Reshaping a nanobody against dihydroneopterin aldolase

The starting design is a nanobody modelled against a mostly helical patch of 7,8-dihydroneopterin aldolase from Actinomycetota. All three of its CDR loops touch the target, as does part of its framework.

Target sequence: MTQKIQIKGLRVYGYHGVMEHERDEGQYFIIDASIKVDAKRASSTDDISNTVSYAEIAQLIADNVRHNPVNLLETLAQRIADEVLLAARPWAKSVKITVSKPDAPIDLYFDTVAVTAKAKRQS

Starting nanobody: QVQLQESGGGLVQAGGSLRLSCAASGSTIRDLSVGWYRQAPGKQREFVAISSPSIGIYAGSVKGRFTISRDNAKNTVYLQMNSLEPEDTAVYYCNVYLGERIYWGQGTQVTVSA

Modelled complex:
């Protein structure tokens, strides 16, 4: 049985982007995180709670978005996925991070632009 | 780009303490995540602790014994290691993500004798 820990709709202001006004003025980003739990390494919910909590993961993600700007959403998503996987490595099998940019400066009609990155535990 | 240098390793008795330093140059680390990792002989590198600007996160095996802290004026992150056990013997590395790249220090040896 594979368990997942999910953080959905984490809204954080940041300065990522290629455009000067994105770097100067910033915008909100929405982060969805899905962490697959390795049942053989996390024998109970108590084991997961004793290593890294949902709140700690969310704060790590928020700091990644709030600081250290990058040009591409792909870069941000991959950095977050890698850091979250490392922080949860004892019990985490994989991490999937989706970064959405609902206010992307594109003169077209859409709900959002998003990219998804994955990080997997190496054997 | 950024360069990291660990220091503060050494030989210590079980139950003792060490304080590791990760000094950064070339870029300010105030707004970056800085991590501590360790690798014992014959084992894979494992997570020890990470300091983001707002929070410190610890591996379960070191929680309560190790404390990560920052001195932004010195552009340095510290790992205070208390109640050391022989199982803590490893080369300790710090790292930082800056932009799209990860930068590693060269490592400092910690040896805990019984």
């Amino acid at each position: 049985m594979t368990q997942k820990i999910q953080i959905k709709g984490l809204r954080v202001y940041g300065y990522h982007g290629v455009m000067e006004h994105e770097r100067d003025e910033g915008q909100y980003f929405i982060i969805d995180a899905s962490i697959k739990v390795d049942a053989k390494r996390a024998s109970s919910t108590d084991d997961i709670s004793n290593t890294v909590s949902y709140a700690e993961i969310a704060q790590l993600i928020a700091d990644n978005v709030r600081h250290n700007p990058v040009n591409l959403l792909e870069t941000l998503a991959q950095r977050i996925a890698d850091e979250v996987l490392l922080a949860a490595r004892p019990w985490a099998k994989s991490v999937k991070i989706t970064v959405s940019k609902p206010d992307a400066p594109i003169d077209l009609y859409f709900d959002t632009v998003a990219v998804t990155a994955k990080a997997k535990r190496q054997s | 780009q950024v360069q990291l240098q660990e220091s503060g390793g050494g030989l210590v008795q079980a139950g003792g303490s060490l304080r590791l330093s990760c000094a950064a140059s070339g870029s300010t680390i105030r707004d970056l995540s800085v991590g501590w990792y360790r690798q014992a002989p014959g084992k894979q590198r494992e997570f020890v602790a990470i300091s983001s600007p707002s929070i410190g996160i610890y591996a379960g095996s070191v929680k309560g014994r190790f404390t990560i802290s920052r001195d932004n004026a010195k552009n340095t992150v510290y790992l205070q290691m208390n109640s050391l056990e022989p199982e803590d013997t490893a080369v300790y590395y710090c790292n930082v993500y800056l932009g799209e790249r990860i930068y590693w220090g060269q490592g400092t040896q910690v040896t805990v004798s019984a």

Numbering runs sequentially along each chain and follows no antibody scheme. In CDR2, Ser52 and Ser54 hydrogen-bond to the target's Asp63, with Pro53, Ile55 and Ile57 lying along the same helix. In CDR3, Tyr97 rests on the target's Arg79 and Glu83, while backbone hydrogen bonds run from Tyr97 to the target's Asn68 and from Gly99 to its Asn68 and Arg79. CDR1 meets the target's His67, Asn68 and Glu83, and framework aromatics cover its Leu86 and Ala87.

Every structure and effect here is computed, and none has been confirmed by experiment. Each step makes several changes to the incumbent, the best design so far, and is judged against it.

Looking at S33I/S54N/I57L, the predicted binding verdict is strongly unfavorable. The variant has no reliable placement, so only the old contacts offer clues. Isoleucine cannot make Ser33's hydrogen bond to the target's Glu83, and asparagine may be too long to copy Ser54's hold on the target's Asp63. The starting design stays.

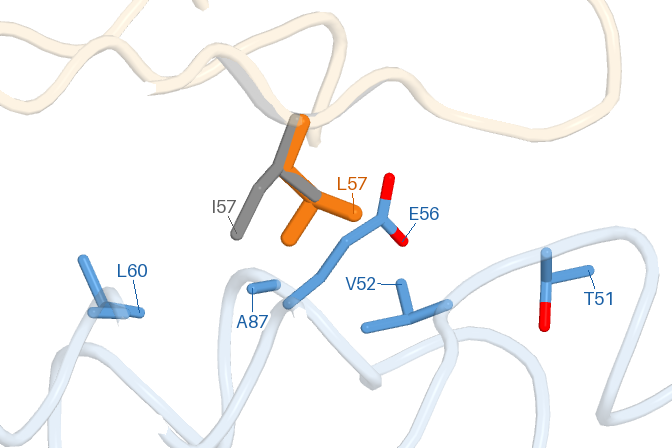
I57L overlaid on the earlier pose near the target's Glu56, Leu60 and Ala87, with the old side chain gray, the new one orange and target residues blue. Each close-up shows one of several predicted models, with close polar atoms joined by dashes; the text follows the consensus of the predictions, so the two can differ.

I50L/S52N/Y97M is a large predicted loss for binding, and its position on the target is uncertain. Ile50 only grazes the target's Leu60 and Glu83, so the likelier costs are replacing Ser52 at the target's Asp63 and trading the flat ring of Tyr97 for a flexible chain.

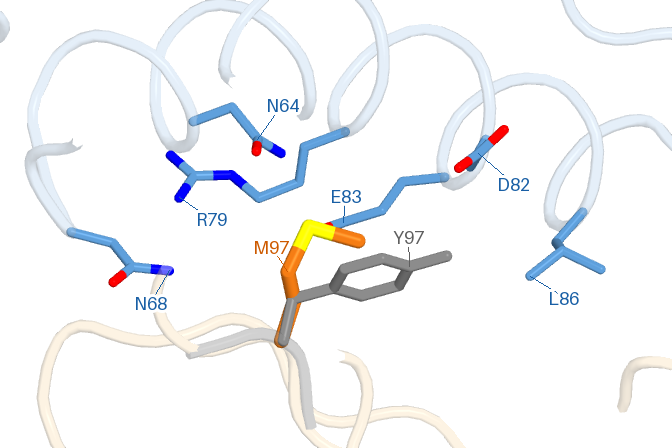
Y97M overlaid on the earlier pose, with the target's Asn68, Arg79, Glu83 and Leu86.

Here G56T/L98S/E100P raises predicted binding, and it becomes the incumbent. Positions 56 and 98 only brush the target before and after, and Pro100 touches the target's Thr75 more lightly than Glu100 did. The new contacts appear elsewhere: Ile50 and Ile55 settle against the target's Leu60, and framework Gln44 hydrogen-bonds to its Arg89. Proline may stiffen CDR3, and shedding a negative charge may suit this acidic patch, but no single change can be credited.

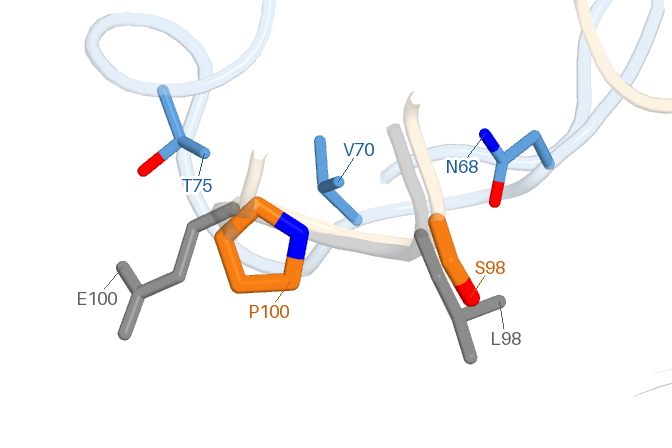
E100P and L98S beside the target's Asn68, Val70 and Thr75.

The S52N/S54E/Y97F variant's predicted engagement with the target fades sharply, leaving no dependable pose. Both serines that bond to the target's Asp63 are gone, and Glu54 would bring a like charge close to it. Phe97 keeps the ring, and its own effect cannot be separated out.

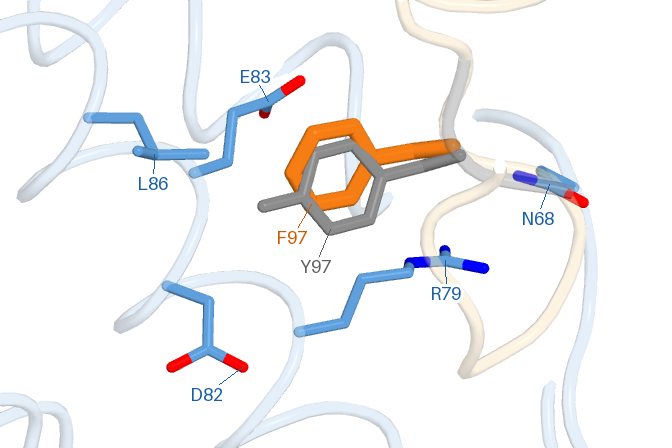
Y97F overlaid on the earlier pose among the target's Arg79, Asp82, Glu83 and Leu86.

For L32P/S52A/G99E, the computed verdict is heavily unfavorable, with no settled arrangement. Ala52 lacks the hydroxyl that reaches the target's Asp63. Proline may bend CDR1 where Leu32 meets the target's Asn68, and Glu99 adds bulk where the binder's backbone approaches closely.

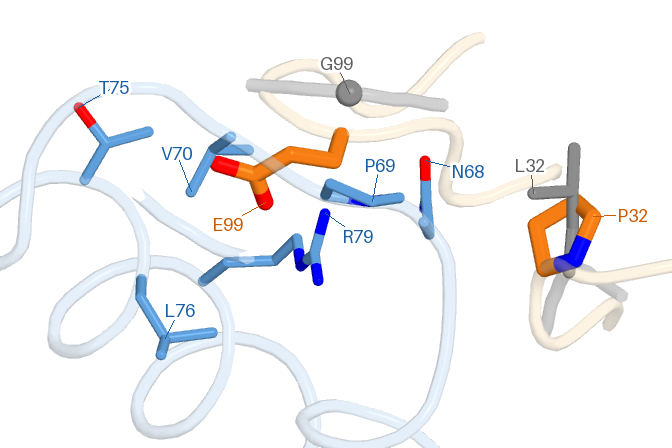
G99E and L32P overlaid on the earlier pose near the target's Asn68, Val70 and Arg79.

D31Y/Y97R/G99L is a steep loss for modelled binding, and the pose is unresolved. Tyrosine is much larger than Asp31, which lies against the target's His67. Arg97 would put a positive charge beside the target's Arg79, although acidic residues are also near, and Leu99 may crowd the CDR3 backbone bonds.

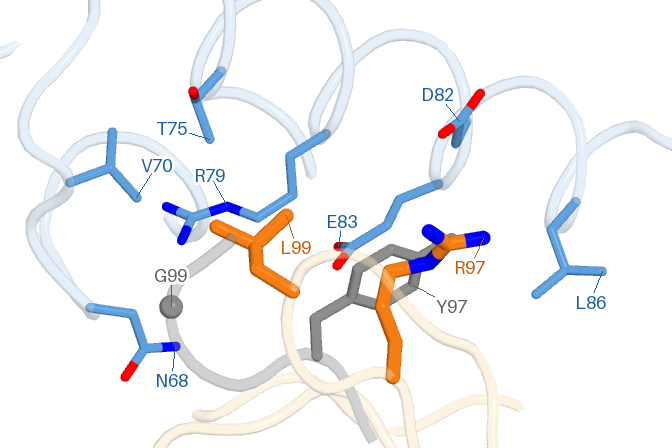
Y97R and G99L with the target's Asn68, Arg79, Asp82 and Glu83.

Here L32G/S33N/I55T greatly lowers predicted binding, though the nanobody still finds a pose. Asn33 keeps the hydrogen bond to the target's Glu83. However, Gly32 all but leaves the target's Asn68, Gly99 loses its bond to that residue, and polar Thr55 keeps the target's Gln59 but gives up its Leu60. Fresh contacts with the target's Glu83, Leu86 and Ala87 apparently do not compensate.

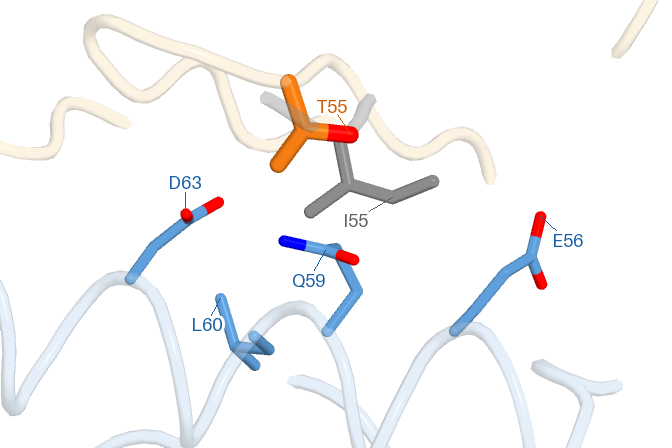
I55T beside the target's Glu56, Gln59, Leu60 and Asp63.

The P53M/I55Q/T56S variant's modelled engagement falls away steeply, and it cannot be placed with confidence. Long methionine replaces compact Pro53 against the target's Asp63 and His67. Gln55, like threonine before it, offers a polar group to the target's Leu60, which probably prefers hydrocarbon.

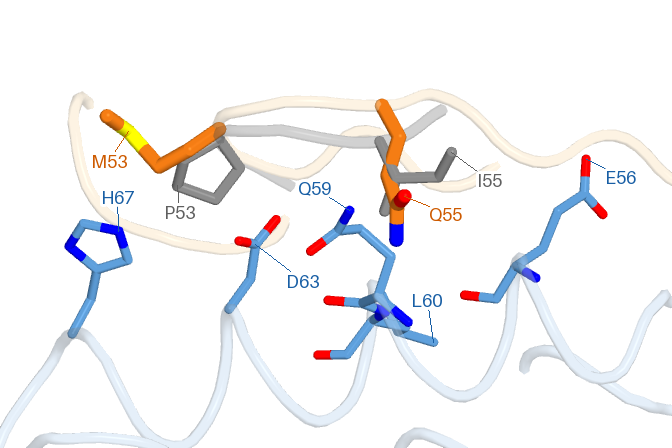
I55Q and P53M overlaid on the earlier pose along the target's Gln59, Leu60, Asp63 and His67.

With D31E/S52H/S54Q, the predicted verdict is deeply unfavorable, and the nanobody shifts. His52 hydrogen-bonds to the target's Asp63 and Glu83, but Gln54 leaves Asp63 for the target's His67, from which Glu31 withdraws. The Leu32 contact and the Ser33 and Gln44 hydrogen bonds disappear. Larger residues can evidently find partners here, but seemingly by displacing the rest of the interface.

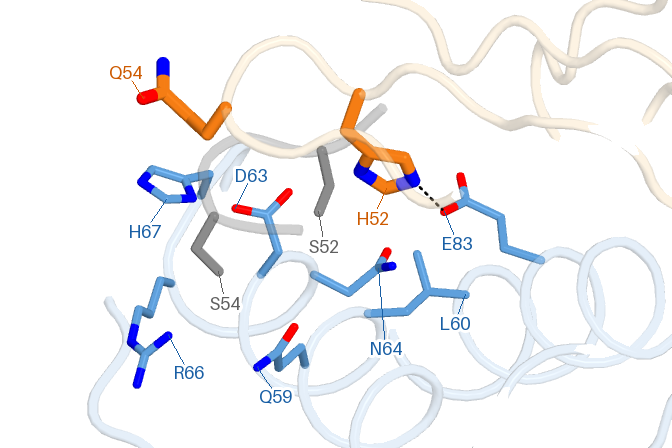
S52H and S54Q with the target's Leu60, Asp63, His67 and Glu83.

T56V/I57P/I102V is a major computed loss for binding and yields no trustworthy pose. Thr56 and Ile102 hardly reach the target, whereas Ile57 covers its Val52, Glu56 and Leu60. Proline could both shrink that cover and distort CDR2.

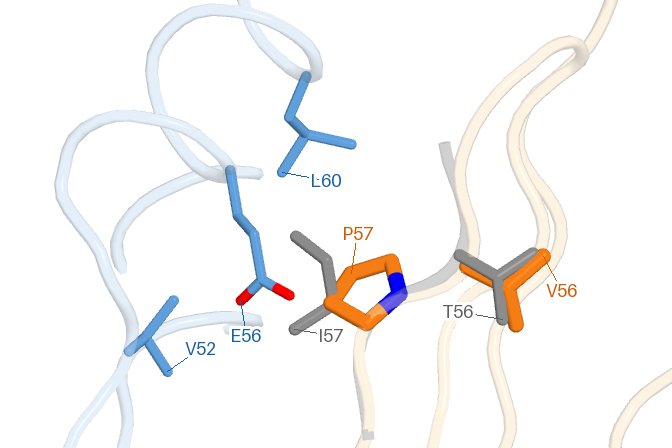
I57P and T56V overlaid on the earlier pose near the target's Val52, Glu56 and Leu60.

Here S33T/Y97F/G99P lowers expected binding drastically, leaving the placement in doubt. Thr33 keeps a hydroxyl for the target's Glu83, and Phe97 keeps a ring. Pro99 is the most disruptive chemically, since it restricts the backbone and removes its hydrogen-bond donor where Gly99 meets the target's Asn68 and Arg79.

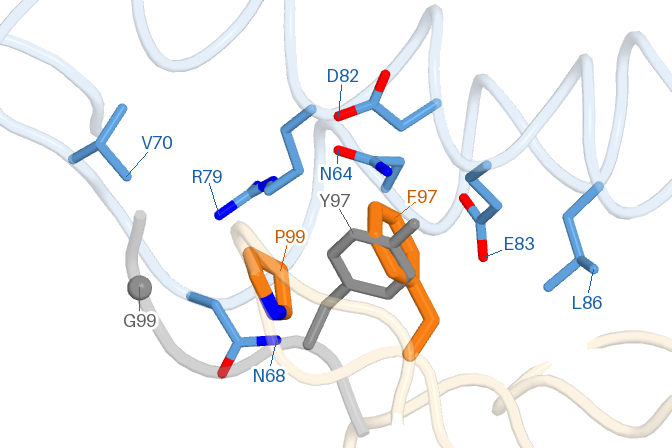
Y97F and G99P with the target's Asn68, Arg79, Glu83 and Leu86.

The L32F/I57A/G99L variant's predicted engagement weakens greatly, with no clear docking position. Phe32 adds bulk at the target's Asn68, Ala57 is probably too short to cover its Leu60, and leucine again takes the place of Gly99.

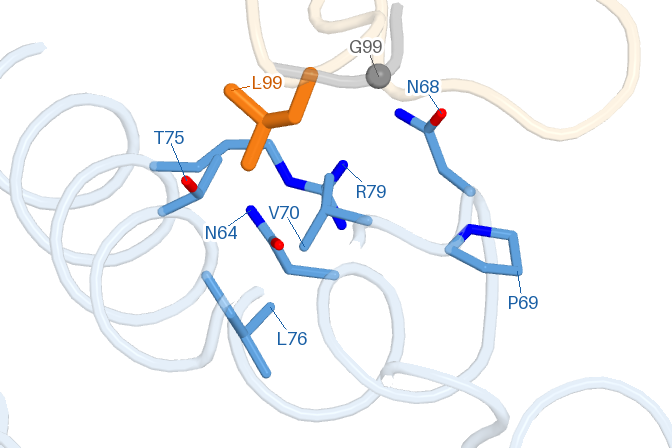
G99L overlaid on the earlier pose near the target's Asn68, Thr75 and Arg79.

Looking at S54G/T56L/G99N, the modelled verdict is strongly unfavorable, and no convincing pose emerges. Gly54 has no hydroxyl for the target's Asp63, while Leu56 alters a peripheral spot. Polar Asn99 is no rescue, suggesting that the trouble at 99 is having a side chain at all.

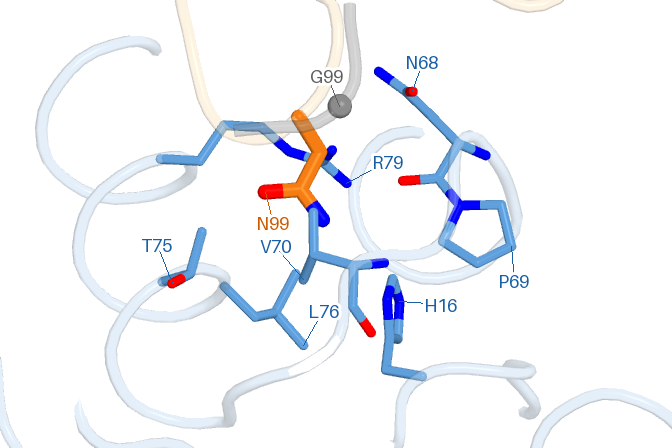
G99N overlaid on the earlier pose among the target's Asn68, Val70 and Arg79.

T56P/S98L/I102R is a severe predicted loss for binding, again without a firm placement. The old residues only skim the target's Glu56, Asn68 and Leu86, respectively, so contacts do not explain the result. Altered loop shape is one possibility.

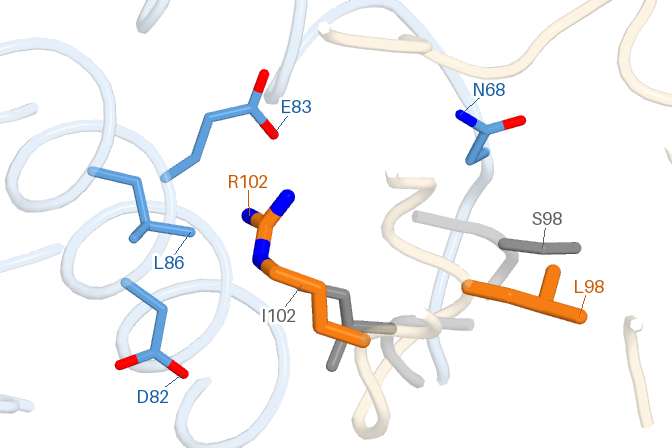
I102R and S98L with the target's Asn68, Asp82, Glu83 and Leu86.

Here L32A/I57N/G99W sharply lowers computed binding, and the complex is poorly defined. Ala32 has less reach toward the target's Asn68, Asn57 turns a greasy contact with its Val52 and Leu60 polar, and tryptophan probably cannot fit where Gly99 sits.

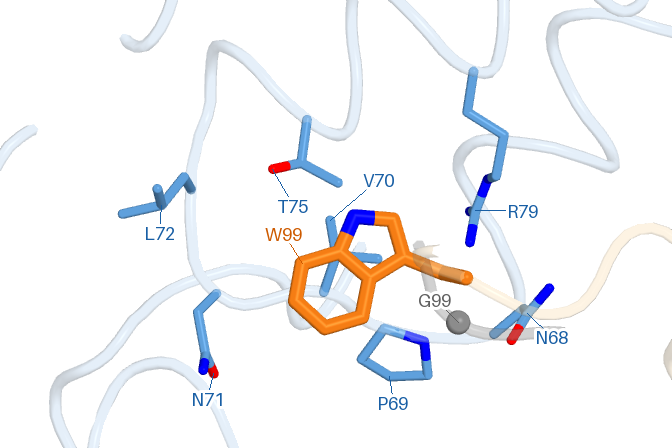
G99W overlaid on the earlier pose near the target's Asn68, Val70, Thr75 and Arg79.

The P53V/I55V/Y97F variant's predicted engagement intensifies, and it takes over as the incumbent. Val53 keeps the contact with the target's His67 and gains a backbone hydrogen bond to its Asp63, plausibly through the NH that proline lacks. Val55 holds the target's Gln59 and Leu60 and adds Glu56. Phe97 preserves the old contacts and extends to the target's Asp82 and Leu86. The credit is shared, but the earlier losses containing Y97F now seem more likely due to its companions.

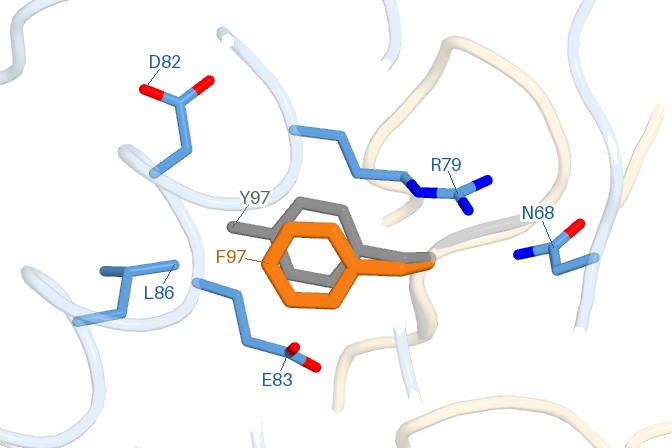
Y97F among the target's Asn68, Arg79, Asp82, Glu83 and Leu86.

This design is the best overall, carrying P53V/I55V/G56T/Y97F/L98S/E100P. It is predicted to bind far better than the start, with moderate confidence in the modelled interface.

Final nanobody: QVQLQESGGGLVQAGGSLRLSCAASGSTIRDLSVGWYRQAPGKQREFVAISSVSVTIYAGSVKGRFTISRDNAKNTVYLQMNSLEPEDTAVYYCNVFSGPRIYWGQGTQVTVSA

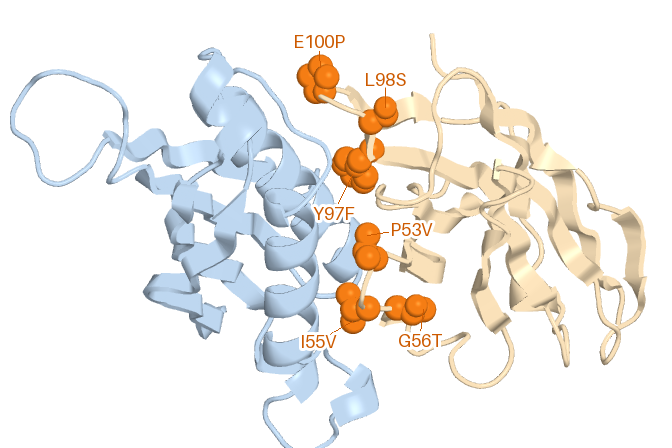
The whole final complex, with the target pale blue, the binder pale orange and the side chains that differ from the start as orange spheres.

The predictions favor a binder that meets the target's Asp63 with small hydroxyl side chains, Ser52 and Ser54, backed by a free backbone NH at 53. They favor branched hydrophobic residues at 55 and 57 over the target's Leu60, and an aromatic ring at 97 across its Arg79, Glu83 and Leu86. Glycine at 99 appears to let the CDR3 backbone reach the target's Asn68 and Arg79, supported by Leu32 at Asn68 and Ser33 at Glu83.

They disfavor any tested side chain at 99, bulk or acid beside the target's Asp63, and polar groups over its Leu60. Because the changes always came in groups, these preferences remain inferences, firmest at 52, 54 and 99, where varied replacements all appear in designs predicted to bind far worse.